Side-chain changes in a minibinder against a bacterial pentapeptide repeat-containing protein

The target is a bacterial pentapeptide repeat-containing protein: MHRISVETLLAEYAQGRRDFSNVDLSQADLFECNLKGINLQGSNLNQAYLPYANLSEANLQDAQLQEADLNNANLQFANLSNADLQHASLSRSDLYYCKLVGTHLTYANCRSADFRYANLNFADLSHANLSNAQLAQAQLIKTKLFGCTLFRALLADLDHAETDITTIFPSGHHGSD

The starting minibinder is: MKSIYRIIRILKDVRTIIKEAIEVVFLIKNAKENGDSDDDIDILLNDLESVLEELYDAPQKVLNEIDKLKEEIKK

All structures and outcomes here were computed from models of the interface, not measured.

The starting design served as the template, meaning the best design so far, for R9H/D13P/E20A/V51S. Binder R9, D13 and E20 had formed salt bridges with target E32, R92 and R111, respectively, and V51 had rested against R111. The variant ranked far lower. It had no reliable pose, plausibly because the charge pairs were gone and proline disrupted the first helix.

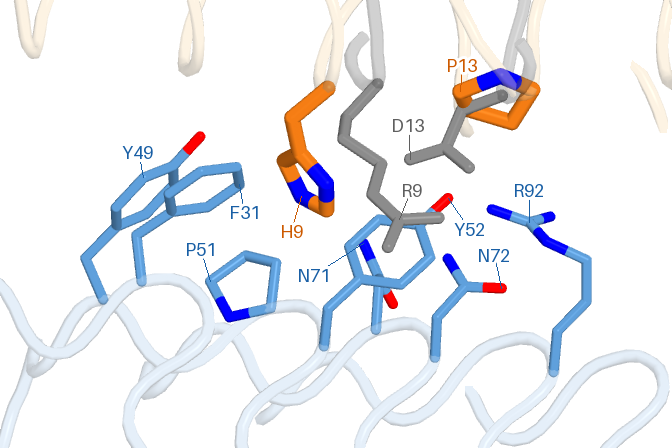
R9H and D13P near target F31, Y52 and R92, with old side chains gray, new ones orange and target residues blue. Only one of the repeated predictions is pictured each time, with dashes for its possible hydrogen bonds; only those that persist from model to model count as bonds in the text.

D13S/V51F altered the aspartate that paired with target R92 and hydrogen-bonded to Y52 and N72, plus the valine against target R111. Predicted affinity fell sharply. No dependable complex emerged; lost charge or added bulk could be responsible.

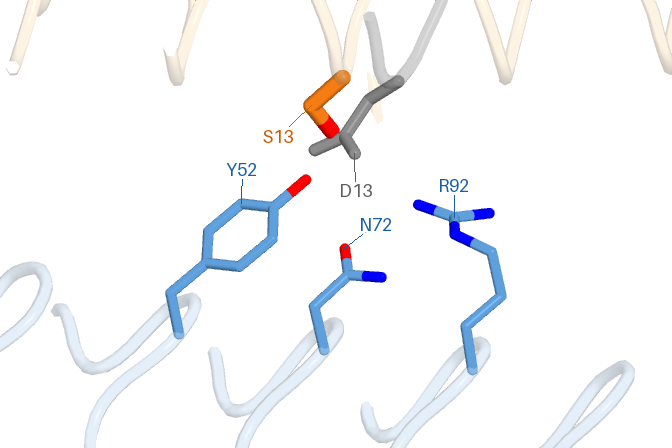
D13S beside target Y52, N72 and R92.

In E20D/L44I, the original glutamate had paired with target R111 and the leucine had lain against target F151. The modelled interface improved, and this became the template. D20 bridged both target R111 and R152, while I44 still touched F151. Binder D47 gained a hydrogen bond to target S131. The shorter acid may have fitted better between the arginines, though neither change was tested alone.

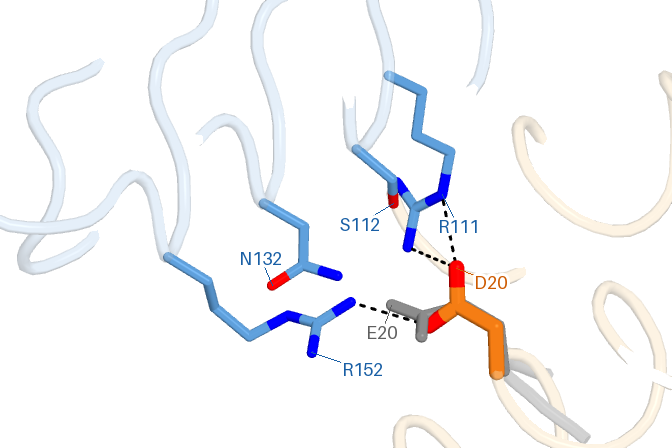
E20D with target R111 and R152.

R6N/D13Q/L27K/S50D replaced residues touching target D29 and F31 (R6), N72 and R92 (D13), R152 (L27) and, faintly, R111 and N129 (S50). It was predicted to be very damaging. The pose was uncertain, perhaps because D13's charge disappeared and a lysine was introduced near target R152.

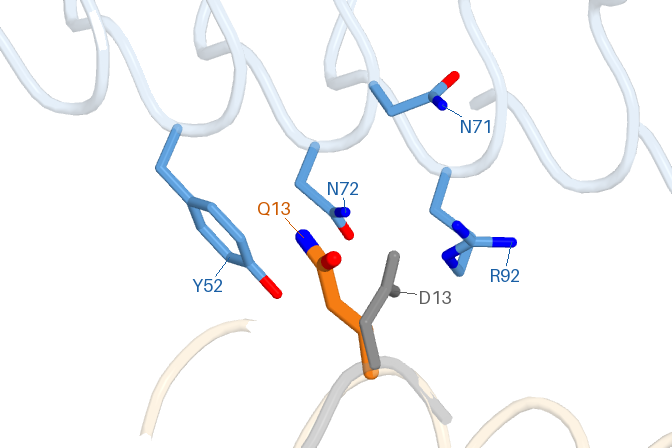
D13Q, overlaid on the template's pose, near target N72 and R92.

V24L/D47F changed a valine that grazed target R111 and R152, and an aspartate that formed salt bridges with both. The variant ranked much lower. It could not be placed confidently, and substituting an aromatic ring for an acid between positive charges was a likely cause.

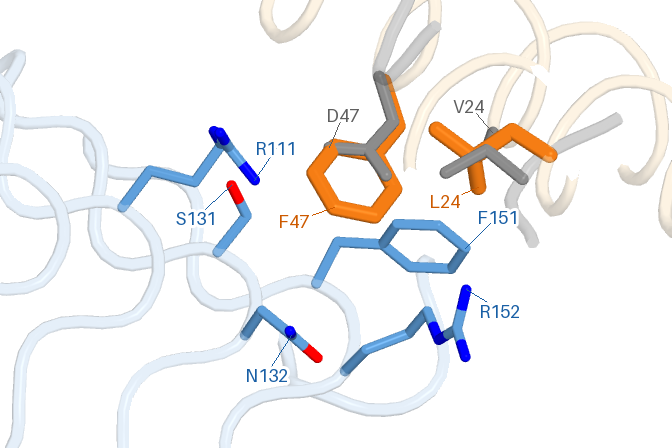
D47F and V24L near target R111, F151 and R152.

Next came D13M/E23D/D47E/E54L. Binder D13 and E54 had paired with target R92, D47 with R111 and R152, and E23 had brushed R152. Predicted affinity dropped steeply. No trustworthy pose remained, possibly because R92 lost both acidic partners.

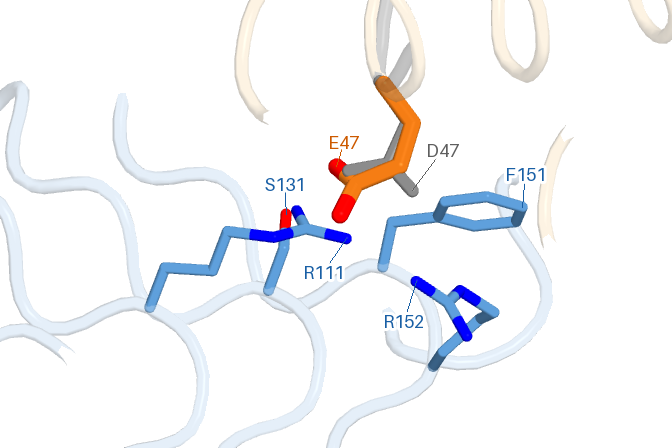
D47E, overlaid on the template's pose, with target R111, S131 and R152.

In T16F/D40L/I43T/I66F, binder T16 had skimmed target R92 and I43 had contacted target F151, I168 and G172; D40 and I66 had no lasting contacts. The variant ranked higher and became the template. T43 kept those neighbors and added a hydrogen bond to the backbone of G172, against which L40 now lay. F16 still only skimmed R92, and F66 stayed clear. Better coverage of the G172 loop probably contributed.

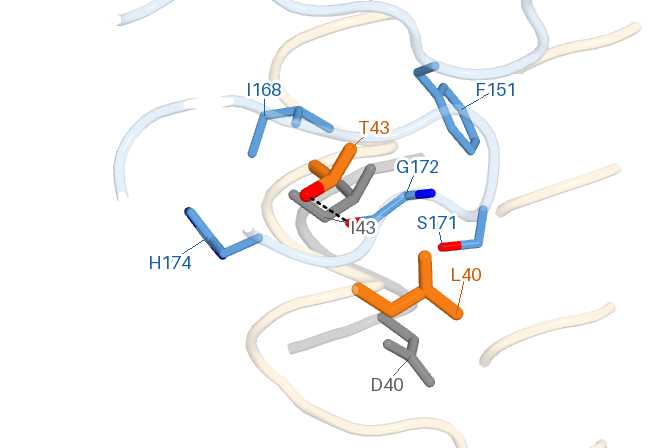
I43T and D40L by target F151, I168 and G172.

L40R/D47E/E54R/K68R changed the leucine on target G172, the acids paired with target R111 and R152 (D47) and R92 (E54), and a lysine paired with target D29. It was expected to hurt badly. The complex was unresolved; an arginine facing R92 would plausibly be repelled.

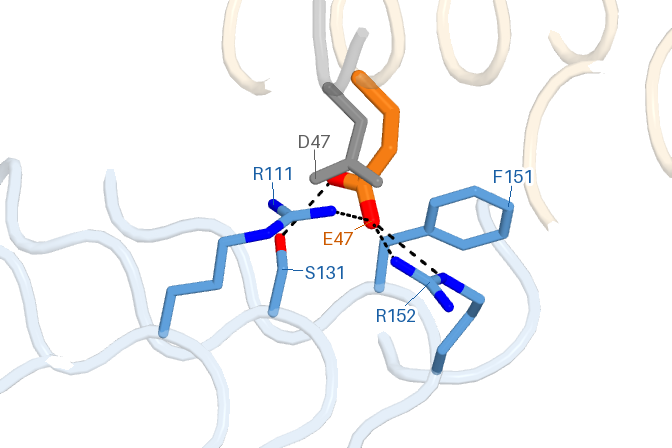
D47E near target R111, F151 and R152.

With D13T/D39S, binder D13 had been engaging target N72 and R92, whereas D39 had no stable partner. The modelled interface deteriorated. T13 hydrogen-bonded to target Y52 and S39 to target D177, which apparently did not offset the lost contacts in this template.

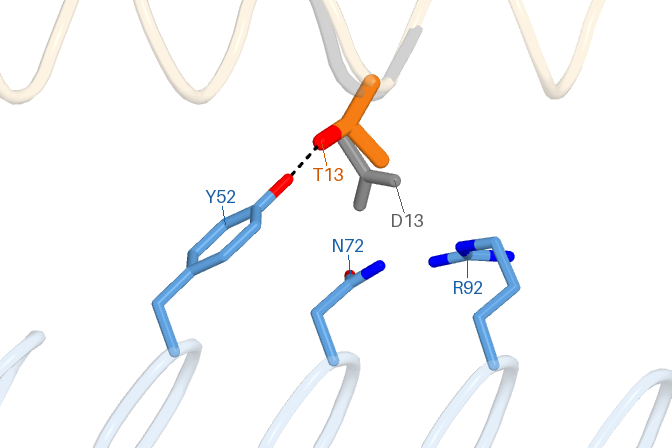
D13T with target Y52, N72 and R92.

R9G/V24L/L40I/E54D involved binder R9, which had touched target F31, E32 and Y52, V24 just reaching R152, L40 on G172, and E54 bonded to S91 and R92. It ranked far lower. L24 met target R152 and I40 added H173, but G9 retained only a backbone hydrogen bond to Y52, and D54 lost both bonds. The shorter acid probably lacked the reach.

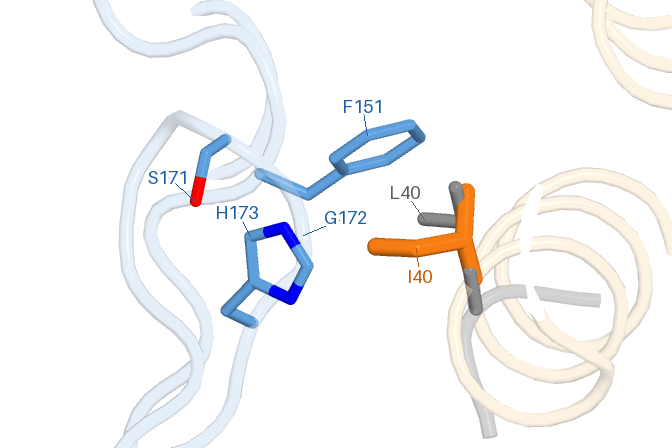
L40I beside target G172 and H173.

In L40R/S50Q/E54I/E65R, binder L40 had covered target G172, S50 had hydrogen-bonded to R111 and N129, E54 had held S91 and R92, and E65 had been free. Predicted affinity fell markedly. R40 bonded to the target's S171 backbone and R65 touched F31, but Q50 kept only N129 and I54 made just glancing contacts. Losing the R92 salt bridge likely mattered.

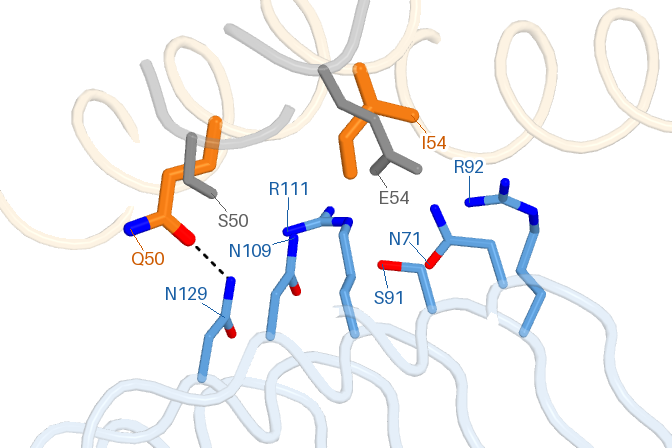
E54I and S50Q near target S91, R92, R111 and N129.

R6S/F26N/E65Q/K75Q replaced an arginine that contacted target D29 and F31, and three residues without persistent contacts. It was predicted to be advantageous and was carried forward as the template. S6 hydrogen-bonded to target E32 and Q65 lay on F31, while N26 and Q75 remained unengaged. Binder I10 and D13 gained contacts with target Y52, and E54 with N109, although K61 lost its salt bridge to target D69. A small repositioning may explain the gain.

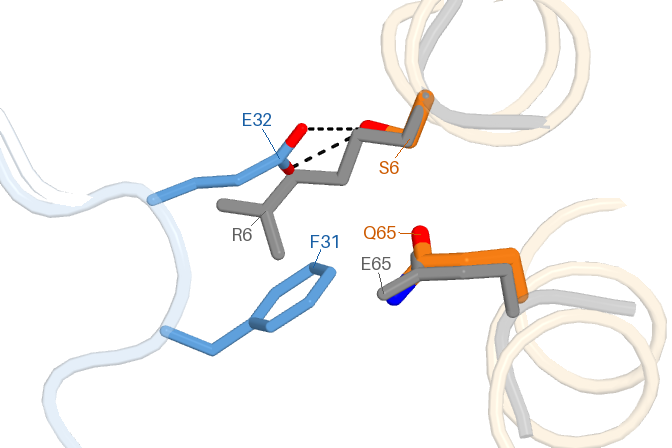
R6S and E65Q by target F31 and E32, with the old binder overlaid on the new pose.

R9S/E23R/L40A/K61R altered residues that met target E32 and Y52 (R9), R152 (E23), G172 (L40) and P51 (K61). The modelled interface deteriorated greatly. S9 lost the salt bridge, R61 made only light contact, and both A40 and binder T43 left G172. R23 put a positive charge beside target R152, probably adding repulsion.

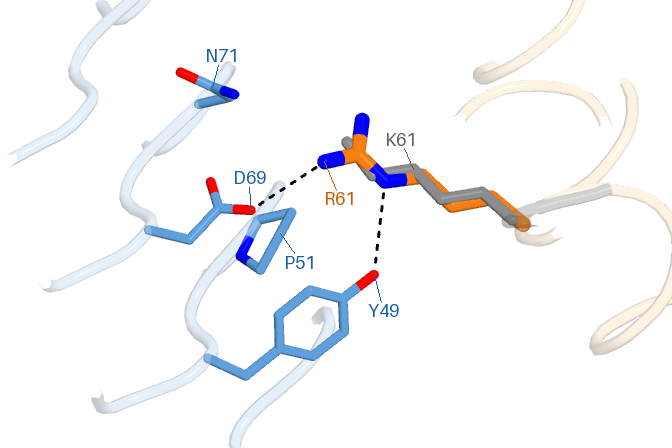
K61R near target Y49, P51 and D69.

For I10V/D13T/Y56E/V62A, binder I10 had leaned on target Y52, D13 had engaged Y52, N72 and R92, and Y56 and V62 had no steady contacts. The set was predicted to be tolerated, ranking about level, and the template stayed. V10 and T13 both kept Y52, and T13 still touched R92 without a salt bridge. Binder K61 regained target D69, perhaps compensating. The charge at position 13 thus seemed dispensable in this setting.

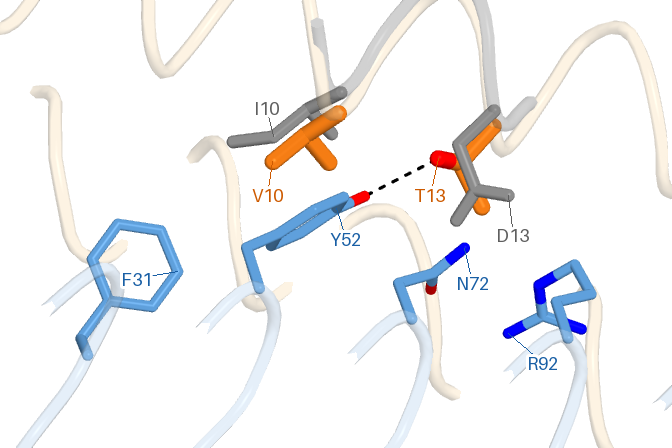
D13T and I10V with target Y52, N72 and R92.

D20G/L40R/S50P/V51K changed three residues contacting target R111 (D20, S50 and V51), along with L40 on target G172. The variant ranked far below the template. It gave no credible pose, as might follow from removing an acid, adding a lysine beside R111 and putting proline in the second helix.

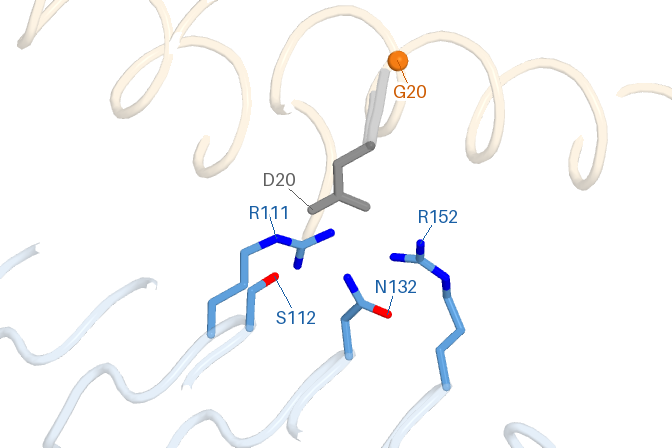
D20G, overlaid on the template's pose, near target R111 and R152.

In I10L/I17V/E23Q/L27V, binder I10 had touched target Y52, I17 had touched R92, E23 had paired with R152, and L27 had covered F151 and R152. Predicted affinity fell. L10 and V17 kept their partners, but Q23 offered only a hydrogen bond and V27 hardly reached F151, suggesting a looser hold around R152.

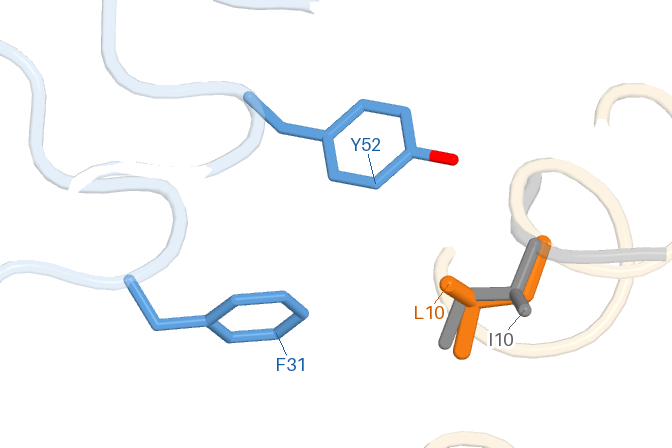
I10L beside target F31 and Y52.

I17Y/V24W/D47Q/V51W replaced I17 on target R92, and V24, D47 and V51, all near target R111. It was expected to hurt severely. No pose was convincing; the large rings may have crowded the interface while D47's charge was lost.

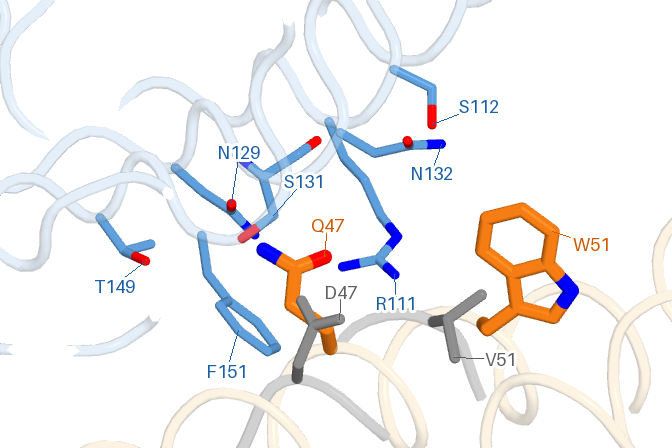
D47Q and V51W, overlaid on the template's pose, near target R111, S131 and F151.

V24A/L27I/I44V/Q65V changed V24 at the fringe of target R111 and R152, L27 on F151 and R152, I44 on F151, and Q65 on F31. The variant ranked much lower. V44 and V65 kept their partners, but A24 lost contact and I27 scarcely reached its neighbors. Thinner packing may have contributed, though the contacts do not fully explain so large a fall.

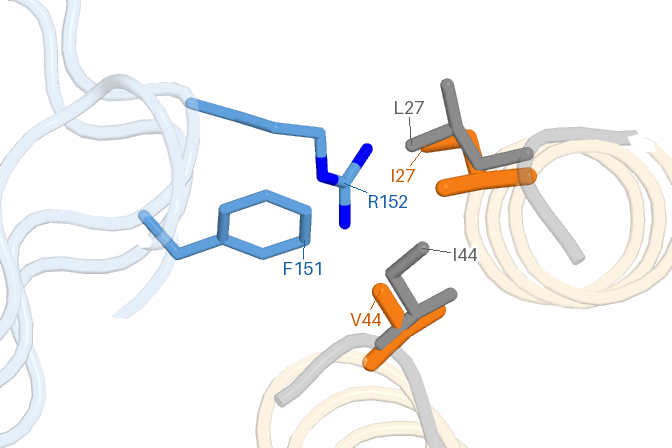
L27I and I44V with target F151 and R152.

The best design combined E20D/L44I, T16F/D40L/I43T/I66F and R6S/F26N/E65Q/K75Q. It ranked far above the start, with a confidently predicted interface: MKSIYSIIRILKDVRFIIKDAIEVVNLIKNAKENGDSDDLIDTILNDLESVLEELYDAPQKVLNQFDKLKEEIKQ

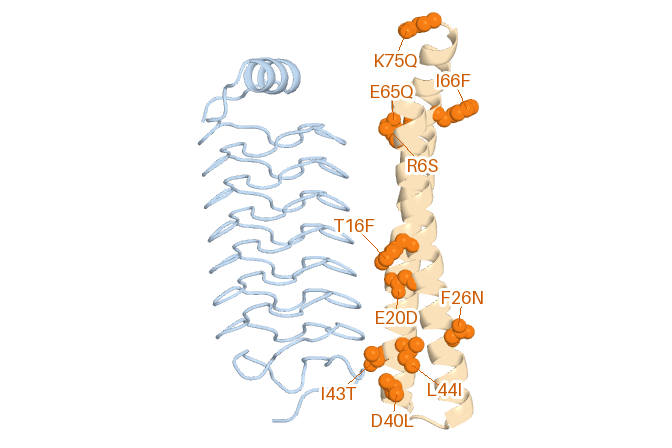
The final complex, with the target pale blue, the binder pale orange and side chains that differ from the start as orange spheres.

The predictions favor a binder that meets the target's R92, R111 and R152 with acids of suitable length: aspartate at binder positions 20 and 47, and glutamate at 23 and 54. D13 also serves R92, although threonine was tolerated there in one combination. Around these, the models favor binder L27 and I44 on target F151, L40 and the hydrogen-bonding T43 on the G172 loop, and compact S50 and V51 by R111. Toward the other end, binder R9 pairs with target E32, with S6 alongside, an aliphatic residue at 10 covers target Y52, and Q65 rests on target F31.

The predictions disfavor positive charges facing the target's arginines, prolines within the helices, large rings at binder positions 24, 47 and 51, and trimming the side chains at 9, 27 and 54. Since every variant combined several changes, these preferences are inferences about individual positions.